# A minibinder for a betaproteobacterial solute-binding protein

The target is a family 3 solute-binding protein from Betaproteobacteria, possibly a single domain of it.

Target sequence: MSGHFENRLESPMRTALRLATACLVMSLTLAAHALTFRAASDPYPPYGDPKHPDGGLGIEIIRAAYKTQGHEVTMEYVPWARAEAGVKNGTYDILPFTWRTDAREKVLLFSAPFAVGNVRFIKRKGDPFNFQGMESLEGKRIGVIQGYGYSDAFAQSTGFMRENGKDLPTNVHKLLLKHLDLTIEDETVARAALFADGPDMLEQIEFVKTPLAVNPLYITAGMQNPLAQEIISAFNKGLEIIKANGTYDRIFKKYGVERSVR

Starting binder, 85 residues: DSSLDMLKNIGPGYLSFYAEDFFEDAGDEEGLKLVEEFEKLVQEYEEVEDSAEDDDDEEAEKAAKKLMKKMAKALKKIYERMKKQ

The predicted pose of the binder on its target:
């Protein structure tokens, strides 16, 4: 009896091994494909805007940059001081719209800048005040937002009073009631926030001609976050890609904000 | 003129979005007509500005400046209407 017919079928073990290998490769591919980073900030129109269906100019840049790297970003709006504390302790992955300060450089990793703006004092219309260095602030009551960096020179200076307000429209209201002498914000952000809140306040204020600072705008990650290097390097690489392919310019044109990072 | 200053600092597309949202929320149809007029001027301005950039056309630059003033006037009407709400 010499007719053993062997059908050249694969063994069940070899079939199972090939299926397990395919599942492992597929699982590794899927795991390498999608990181989702949690961003948090206060409202910062036109850059981060909870009312805008596309999230705002800065949110679109950030999402477009990360999309080139296979990553996604979620956005949560909380008070700035909470967002900054959260990125430092790992509650959030990204602190968008960050101004560089010496204190922040010790604990946060910074991206390349993706925007820049003029941080200006805001006064009542007709006030003769002009900014002539920190000493020109002597005796002033100045409305600030808690945890904002504005500049290192401002943060280190004394001789004036800082009064925390909830947001810029609140500080402008206090300014108009003469409870403050000055307040501060990026001019573009101030104009957007006050227009959205009803433009009546815009007609009653002036922006001080000499800016406090010209501040680049960054994303940051906490140095203690195990993903911090990937968060920053993926953004930087994605930012270069969207600048080269025209997406960066298209987004800025969509919002009509002047591109100042050159 | 605060309207002209606004247009130099924030794009008309962003401003028209906020004004439209404001007037839709208020149910202000006359406000929405003002936004439509503004958007029409914005479109004309963008077309002229693209021509001026392409070939240093002095006539296109003059037309763009004229349209910017018209946009500032239209934006002022929107401001005044918003203040009535």
């Amino acid at each position: 009896m010499s007719g053993h017919f062997e059908n050249r079928l694969e063994s069940p073990m070899r079939t199972a091994l090939r299926l397990a290998t395919a599942c492992l490769v597929m699982s590794l591919t899927l795991a390498a494909h999608a990181l989702t980073f949690r961003a948090a900030s206060d409202p910062y129109p036109p850059y981060g805007d909870p009312k805008h269906p596309d999230g705002g100019l800065g949110i679109e840049i950030i999402r477009a940059a990360y999309k080139t790297q296979g990553h996604e970003v979620t956005m949560e709006y909380v008070p700035w001081a909470r967002a900054e504390a959260g990125v430092k302790n790992g509650t959030y992955d990204i602190l968008p719209f960050t101004w560089r300060t010496d204190a922040r450089e010790k604990v946060l990793l910074f991206s390349a800048p993706f925007a820049v703006g003029n941080v200006r004092f805001i006064k009542r219309k007709g006030d003769p005040f002009n900014f002539q260095g920190m000493e020109s602030l002597e005796g002033k009551r100045i409305g600030v937002i808690q945890g904002y960096g504005y500049s290192d020179a401002f943060a280190q200076s004394t001789g004036f009073m800082r009064e925390n307000g909830k947001d810029l429209p609140t500080n402008v209201h206090k300014l108009l009631l003469k409870h403050l002498d000055l307040t501060i914000e990026d001019e573009t952000v101030a104009r957007a926030a006050l227009f959205a809140d009803g433009p009546d306040m815009l007609e009653q204020i002036e922006f001080v001609k000499t800016p406090l600072a010209v501040n680049p705008l960054y994303i940051t990650a906490g140095m203690q976050n195990p993903l911090a290097q990937e968060i920053i390097s993926a953004f930087n690489k994605g930012l270069e890609i969207i600048k080269a392919n025209g997406t960066y310019d298209r987004i800025f044109k969509k919002y009509g904000v002047e591109r100042s990072v050159r | 003129d605060s309207s002209l200053d606004m247009l130099k600092n924030i794009g008309p597309g962003y401003l028209s979005f906020y004004a439209e949202d404001f007037f839709e929320d208020a149910g202000d149809e006359e406000g929405l007509k003002l936004v439509e007029e503004f958007e029409k001027l914005v479109q004309e301005y963008e077309e002229v500005e693209d021509s001026a950039e392409d070939d240093d056309d002095e006539e296109a630059e003059k037309a763009a400046k004229k349209l910017m003033k018209k946009m500032a006037k239209a934006l002022k009407k929107i401001y005044e209407r918003m203040k009535k709400q």

The site centres on a largely helical stretch of the target, from Glu187 to Glu203. Beside it lie a loop bearing Pro46, Asp49 and His52, and a segment around Tyr255. Every structure and outcome here is computed, and none comes from measurement.

## Binder helix 2 and its neighbours

Trial 1, Y18H+M82R, leaves predicted affinity about the same. Binder His18 preserves the tyrosine's hydrogen bond to target Asp49 and its packing against Phe195 and Ala196, and adds Lys51. Binder Arg82 trades the methionine's packing on target Phe195 for hydrogen bonds to the backbone there and at Ala196. Binder Tyr14 also exchanges several contacts, so gains and losses may cancel. The starting design remains the incumbent, the best so far.

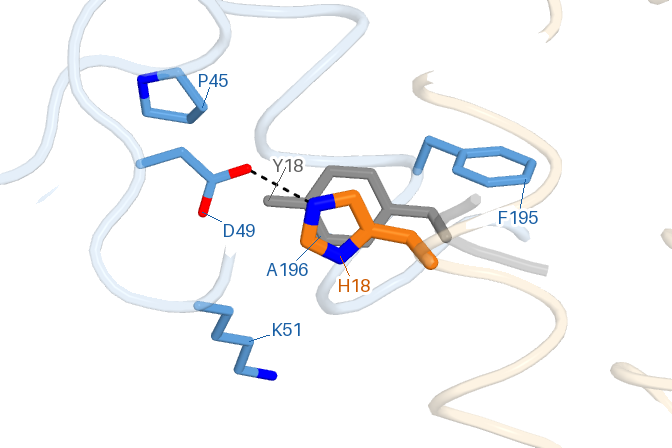
Y18H near target Asp49, Lys51, Phe195 and Ala196, with the old side chain gray, the new one orange and target residues blue. Throughout, dashed lines are the polar contacts of just the one model drawn; the discussion ignores those that don't recur across predictions.

In trial 2, G11Q+M82Y is predicted to bind far worse and is dropped. In the incumbent, binder loop residue Gly11 makes a backbone-to-backbone hydrogen bond with target Tyr255, and Met82 lies against target Phe195 and Pro199. The variant cannot be placed reliably. The loop may need glycine's conformational freedom, or the tyrosine may be too bulky.

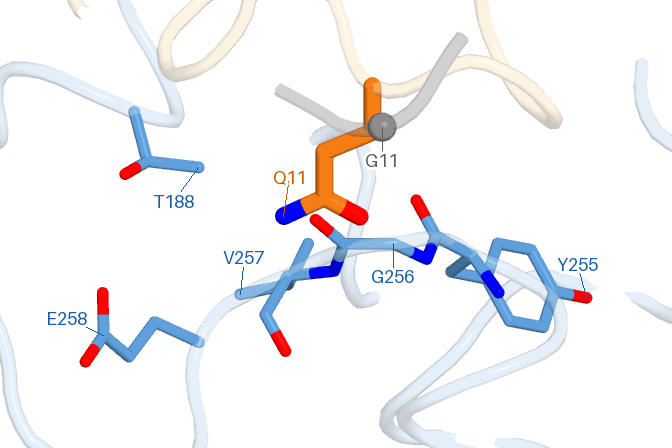
G11Q laid onto the earlier pose, near target Tyr255, Gly256 and Val257.

Trial 3, Y14K+L15Y, scores far below the incumbent and is discarded. Binder Tyr14 normally sits among target Pro46, His52 and Tyr255 and hydrogen-bonds to Asp49, while binder Leu15 touches target Phe195. The variant's position is too uncertain to read contacts from. A charge among those rings, or a larger group beside Phe195, could be responsible.

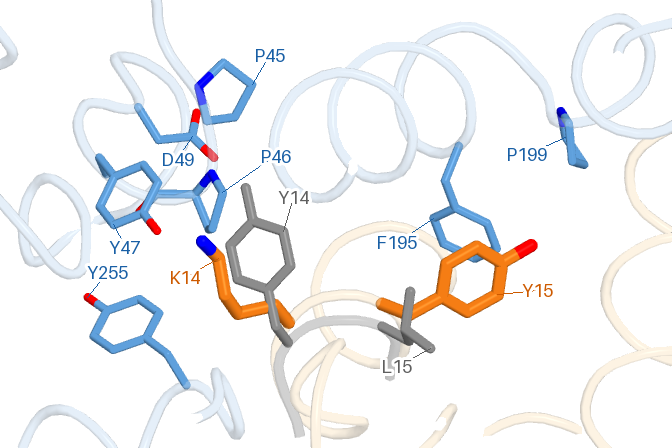
Y14K+L15Y laid onto the earlier pose, near target Pro46, Asp49, Phe195 and Tyr255.

## Helix 1 and the target's charged residues

Trial 4, N9L+K83Y, is expected to reduce affinity and is not kept. The mutations replace binder Asn9, which rests on target Arg191, and Lys83, which forms a salt bridge with target Glu203. No dependable binding arrangement emerges. Both new side chains are greasier and face charged neighbours, a plausible mismatch.

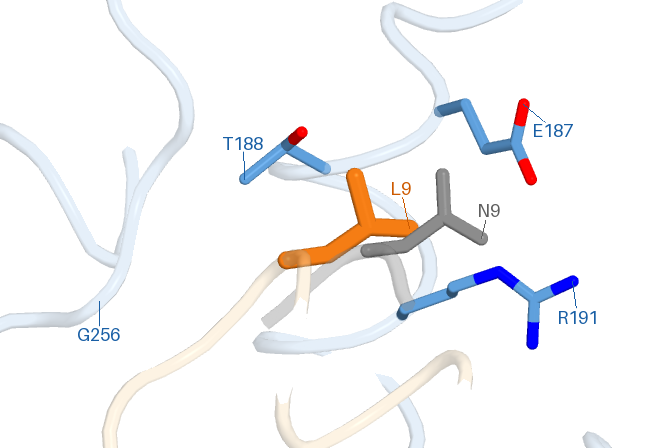
N9L near target Glu187, Thr188 and Arg191.

With N9H in trial 5, the modelled interaction gets stronger, giving a new incumbent. Binder His9 keeps the asparagine's contact with target Arg191 and also packs against and hydrogen-bonds to Glu187. Its ring offers both a flat surface and polar nitrogens, which probably suits this charged patch.

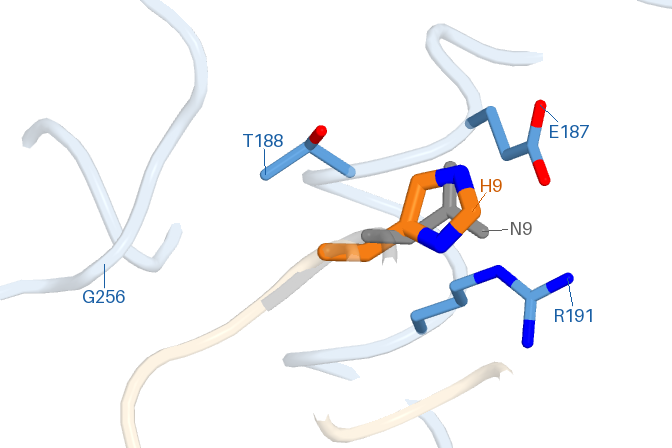
N9H near target Glu187, Thr188 and Arg191.

D5E, in trial 6, scores level with the incumbent and is not adopted. Binder Asp5 only grazes target Arg191, and the longer glutamate brings its negative charge near target Glu187. Binder Tyr79 also slips off target Phe195. Neither shift has an evident net cost.

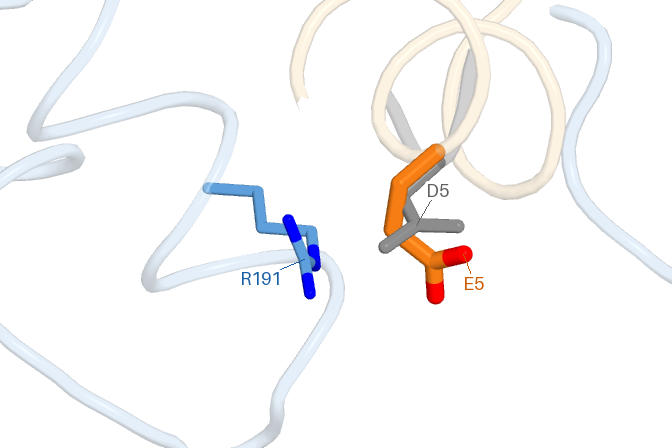
D5E beside target Arg191.

Predicted affinity is higher in trial 7, S2V+S3A+D5E+Q43K, and all four mutations go forward. Binder Val2 packs against target Leu202 and Glu203, where serine had no lasting contact. Binder Glu5 just brushes target Arg191, and Ala3 and Lys43 stay off the interface. The valine's nonpolar contact is the visible gain, but it is not tested separately.

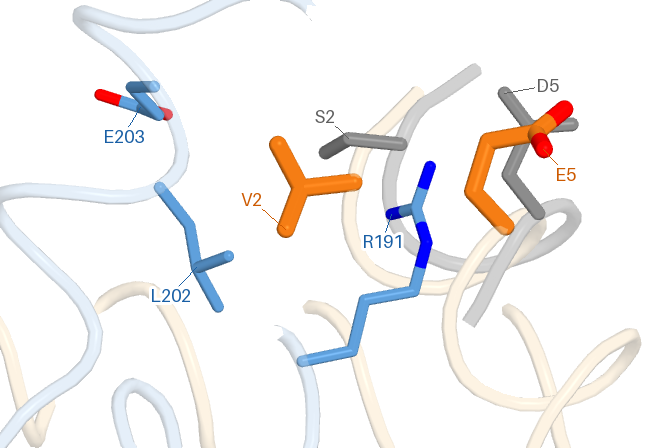
S2V+D5E near target Arg191, Leu202 and Glu203.

## Around target Phe195, and the binder's core

In trial 8, I10L+L15F+F17M+D21Y, the modelled interaction gets much weaker, so the incumbent stays. Binder residue 10 shifts from target Arg191 toward Pro46 and Thr188, keeping Ala192, and binder Phe15 still meets target Phe195. Binder Met17 retains only His52 of the target Lys51, His52 and Pro53 that phenylalanine covered. Binder Tyr21 gives up the aspartate's salt bridge to target Lys51. A looser hold on that loop may contribute, though the four effects cannot be separated.

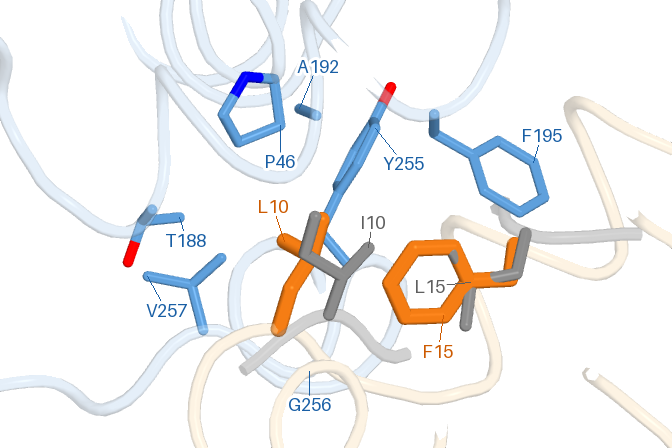
I10L+L15F near target Pro46, Thr188, Ala192 and Phe195.

Trial 9, M6L+L75F, is predicted to bind better and becomes the incumbent. Binder Leu6 keeps the methionine's contacts with target Arg191 and Phe195 and adds Leu202. On helix 4, binder Phe75 packs against target Phe195, which leucine had scarcely reached. Binder Tyr79 also gains a hydrogen bond to target Glu203. Together the mutations seem to enclose the Phe195 ring more fully.

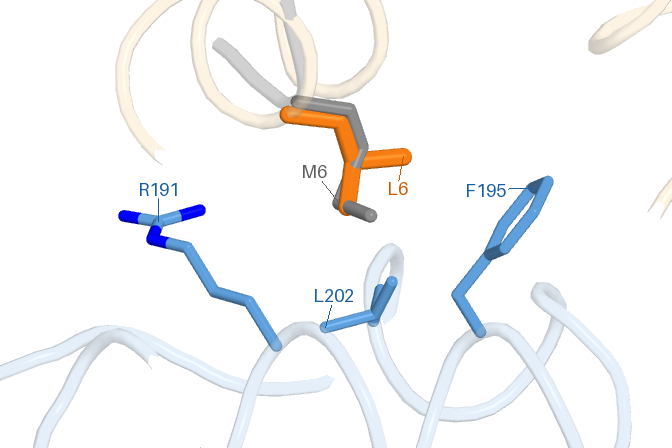
M6L near target Arg191, Phe195 and Leu202.

V2A, trial 10, makes no clear difference to predicted affinity, and valine stays. Binder Ala2 loses target Leu202 and hardly reaches Glu203, while binder Phe22 picks up target Asp197. The valine's packing therefore looks dispensable in this design, which cautions against crediting it alone for trial 7.

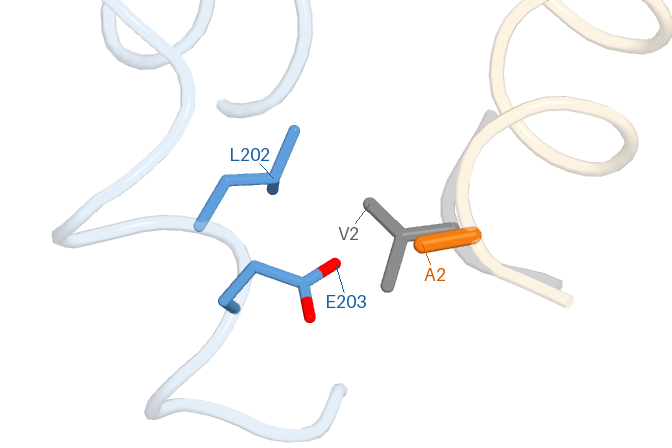
V2A near target Leu202 and Glu203.

Trial 11, F38L+M68Y, is expected to enhance affinity, and both mutations are carried forward. These binder positions, on helices 3 and 4, make no persistent target contact before or after. Binder Glu5 no longer lies near the like charge of target Glu187, but that also happens in trial 10 without benefit. The contacts do not explain the result; altered packing within the binder is one possibility.

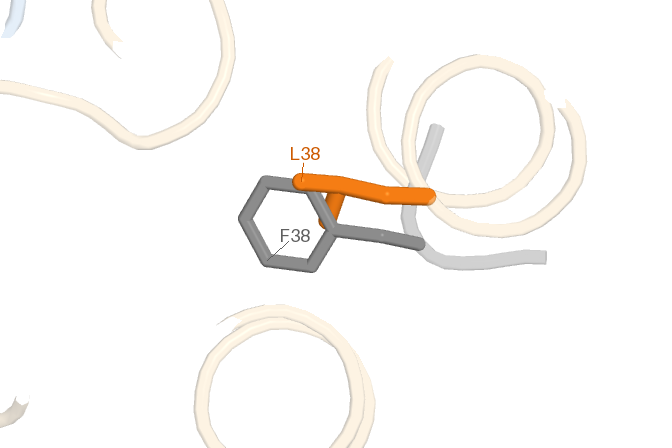
F38L, with no target residue close enough to draw.

For trial 12, F17Y+F75L+Y79F+K83N, predicted affinity is far lower, and the set is rejected. Binder Tyr17 keeps its packing and adds a hydrogen bond to the backbone of target Lys51, and binder Leu75 still touches target Phe195. Binder Phe79, lacking a hydroxyl, loses its hydrogen bond and packing with target Glu203. Binder Asn83 replaces the salt bridge to Glu203 with hydrogen bonds to it and to the Asp200 backbone. Weaker pairing with this acidic residue is a plausible cause, although no mutation is isolated.

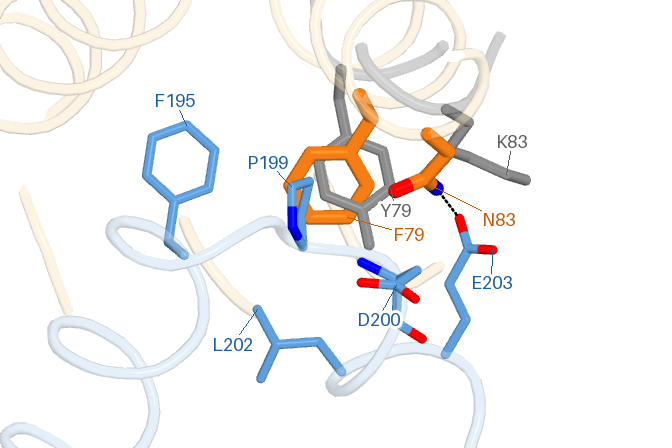
Y79F+K83N near target Phe195, Pro199, Asp200 and Glu203.

## Helices 1 and 2 and the loop between them

Trial 13, L6Q+G11L, is predicted to bind much worse and is set aside. Binder Gln6 stays on target Arg191 and hydrogen-bonds to its backbone, but loses Phe195 and Leu202. Binder Leu11 keeps the backbone hydrogen bond to target Tyr255 and adds packing there. Binder Ile10 and Tyr18 each lose a packing contact. As in trial 2, replacing glycine may strain the loop, though again a second mutation is present.

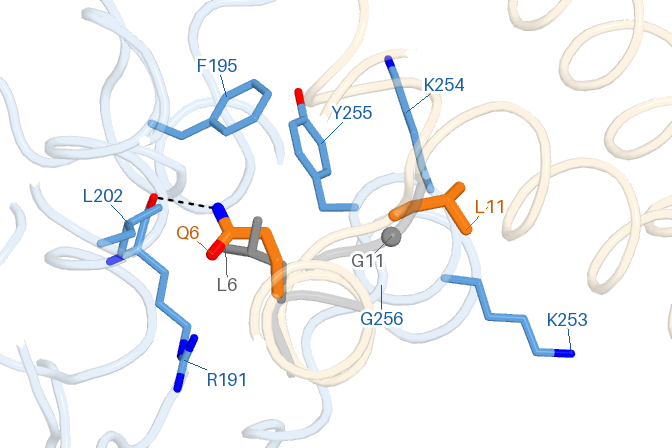
L6Q+G11L near target Arg191, Phe195, Leu202 and Tyr255.

L6T scores about the same as the incumbent in trial 14, so leucine is retained. Binder Thr6 also loses target Phe195 and Leu202, but packs against and hydrogen-bonds to Arg191. Binder Gly11 gains a backbone hydrogen bond to target Gly256. These polar contacts may compensate. Since losing the leucine's packing is tolerable here, G11L becomes the likelier suspect in trial 13.

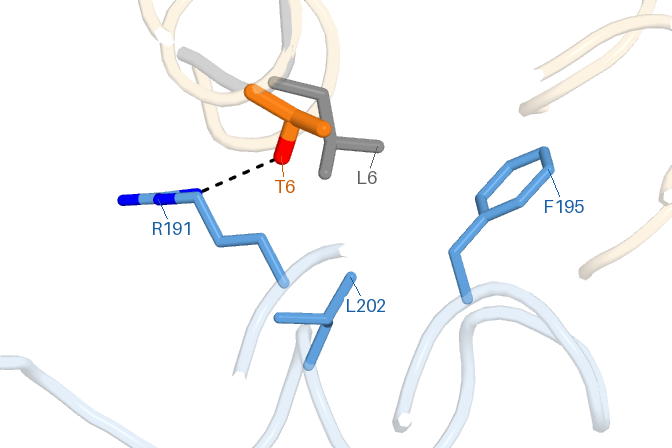
L6T near target Arg191, Phe195 and Leu202.

The modelled interaction gets weaker with V2Q+L15I in trial 15, and neither mutation is kept. Binder Gln2 maintains the valine's packing and adds hydrogen bonds to target Arg191 and the Leu202 backbone. Binder Ile15 still touches target Phe195. However, binder Leu6 loses target Leu202, and Ile10 loses target Arg191. The new bonds may displace existing packing, or the beta-branched isoleucine may sit poorly in helix 2.

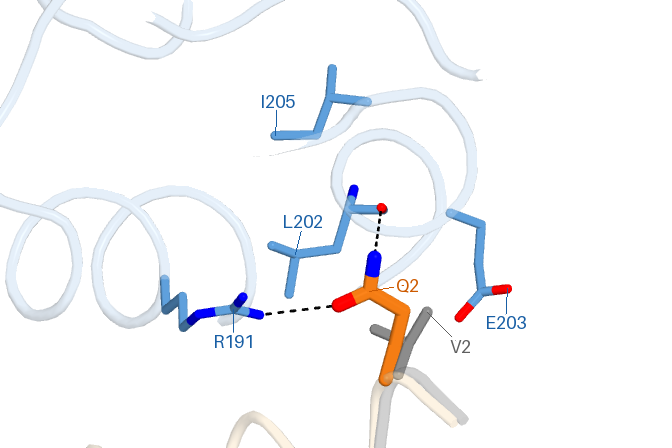
V2Q near target Arg191, Leu202 and Glu203.

Trial 16, Y14M+Y18V, leaves predicted affinity essentially unchanged, and the incumbent stands. Both binder hydrogen bonds to target Asp49 disappear. Binder Met14 still packs among target Pro46, His52 and Tyr255, and Val18 against target Phe195 and Ala196. Salt bridges form from binder Asp21 and Asp50 to target Lys51 and Lys253, respectively. Packing may matter more here than the hydroxyls, or the salt bridges may offset their loss.

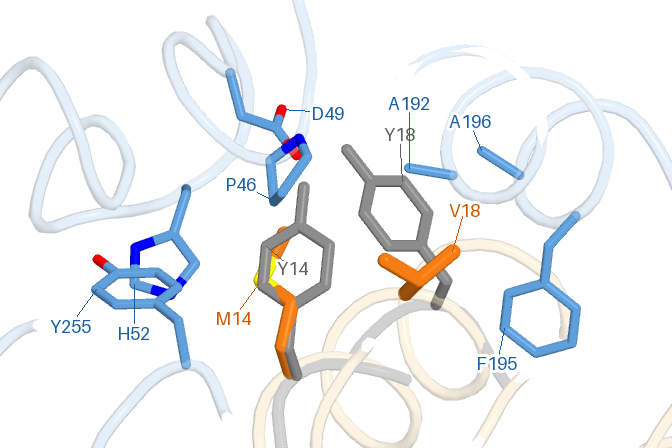
Y14M+Y18V near target Pro46, Asp49, His52, Phe195 and Tyr255.

Trial 17, V2L+L6V, scores below the incumbent and is not taken up. Binder Leu2 touches target Glu203 but no longer Leu202. The shorter binder Val6 loses target Phe195 and only skims Arg191 and Leu202, and binder Tyr79 stops packing on target Glu203. Unlike threonine, valine offers no hydrogen bond in return for lost packing, which may explain part of the decline.

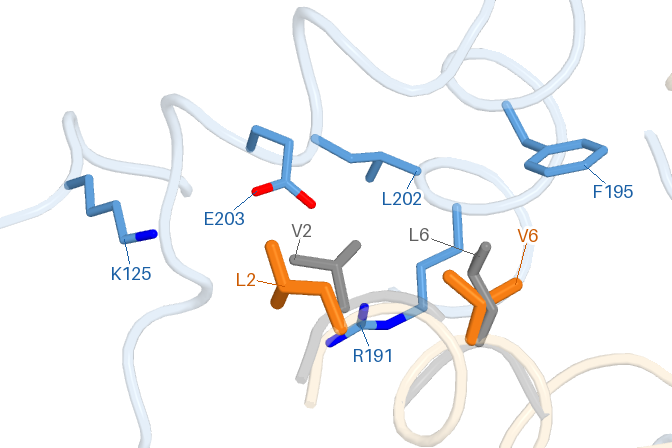
V2L+L6V near target Arg191, Phe195, Leu202 and Glu203.

## What the target asks of a binder

The best design is that of trial 11, carrying S2V+S3A+D5E+M6L+N9H+F38L+Q43K+M68Y+L75F. It is predicted to bind far better than the start, and its interface is modelled with confidence.

Final binder: DVALELLKHIGPGYLSFYAEDFFEDAGDEEGLKLVEELEKLVKEYEEVEDSAEDDDDEEAEKAAKKLYKKMAKAFKKIYERMKKQ

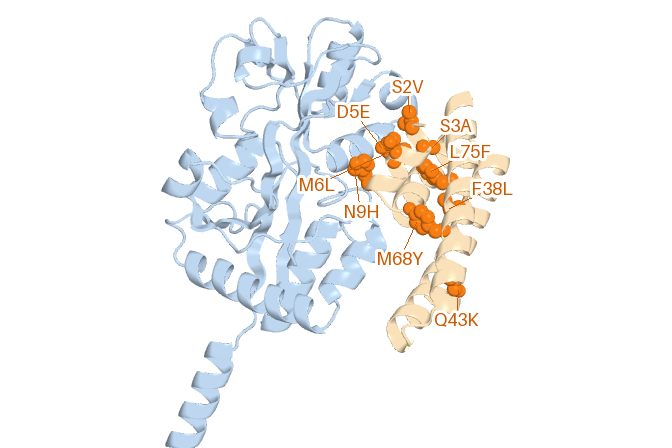
The final complex, with the target pale blue, the binder pale orange and side chains that differ from the start as orange spheres.

The predictions favor a hydrophobic enclosure for target Phe195, supplied by binder Leu6, Leu15, Tyr18, Phe75, Tyr79 and Met82. They favor polar partners at its charged edges: binder His9 for target Glu187, the only gain traced to one mutation, and binder Tyr79 and Lys83 for target Glu203. Binder Phe17 covers target Lys51 to Pro53, and Ile10 and Gly11 hold the loop against target Ala192 and Tyr255. Away from the interface, they also favor binder Leu38 and Tyr68 as a pair.

Some binder positions are permissive. Position 2 accepts valine or alanine, position 6 accepts threonine with its hydrogen bond, and positions 14 and 18 together accept nonpolar replacements that preserve packing. The predictions argue against replacing binder Gly11, Leu15 or Lys83, since every variant that does so scores lower, though always alongside other mutations. Extra hydrogen bonds that come at the expense of packing or a salt bridge bring no predicted gain.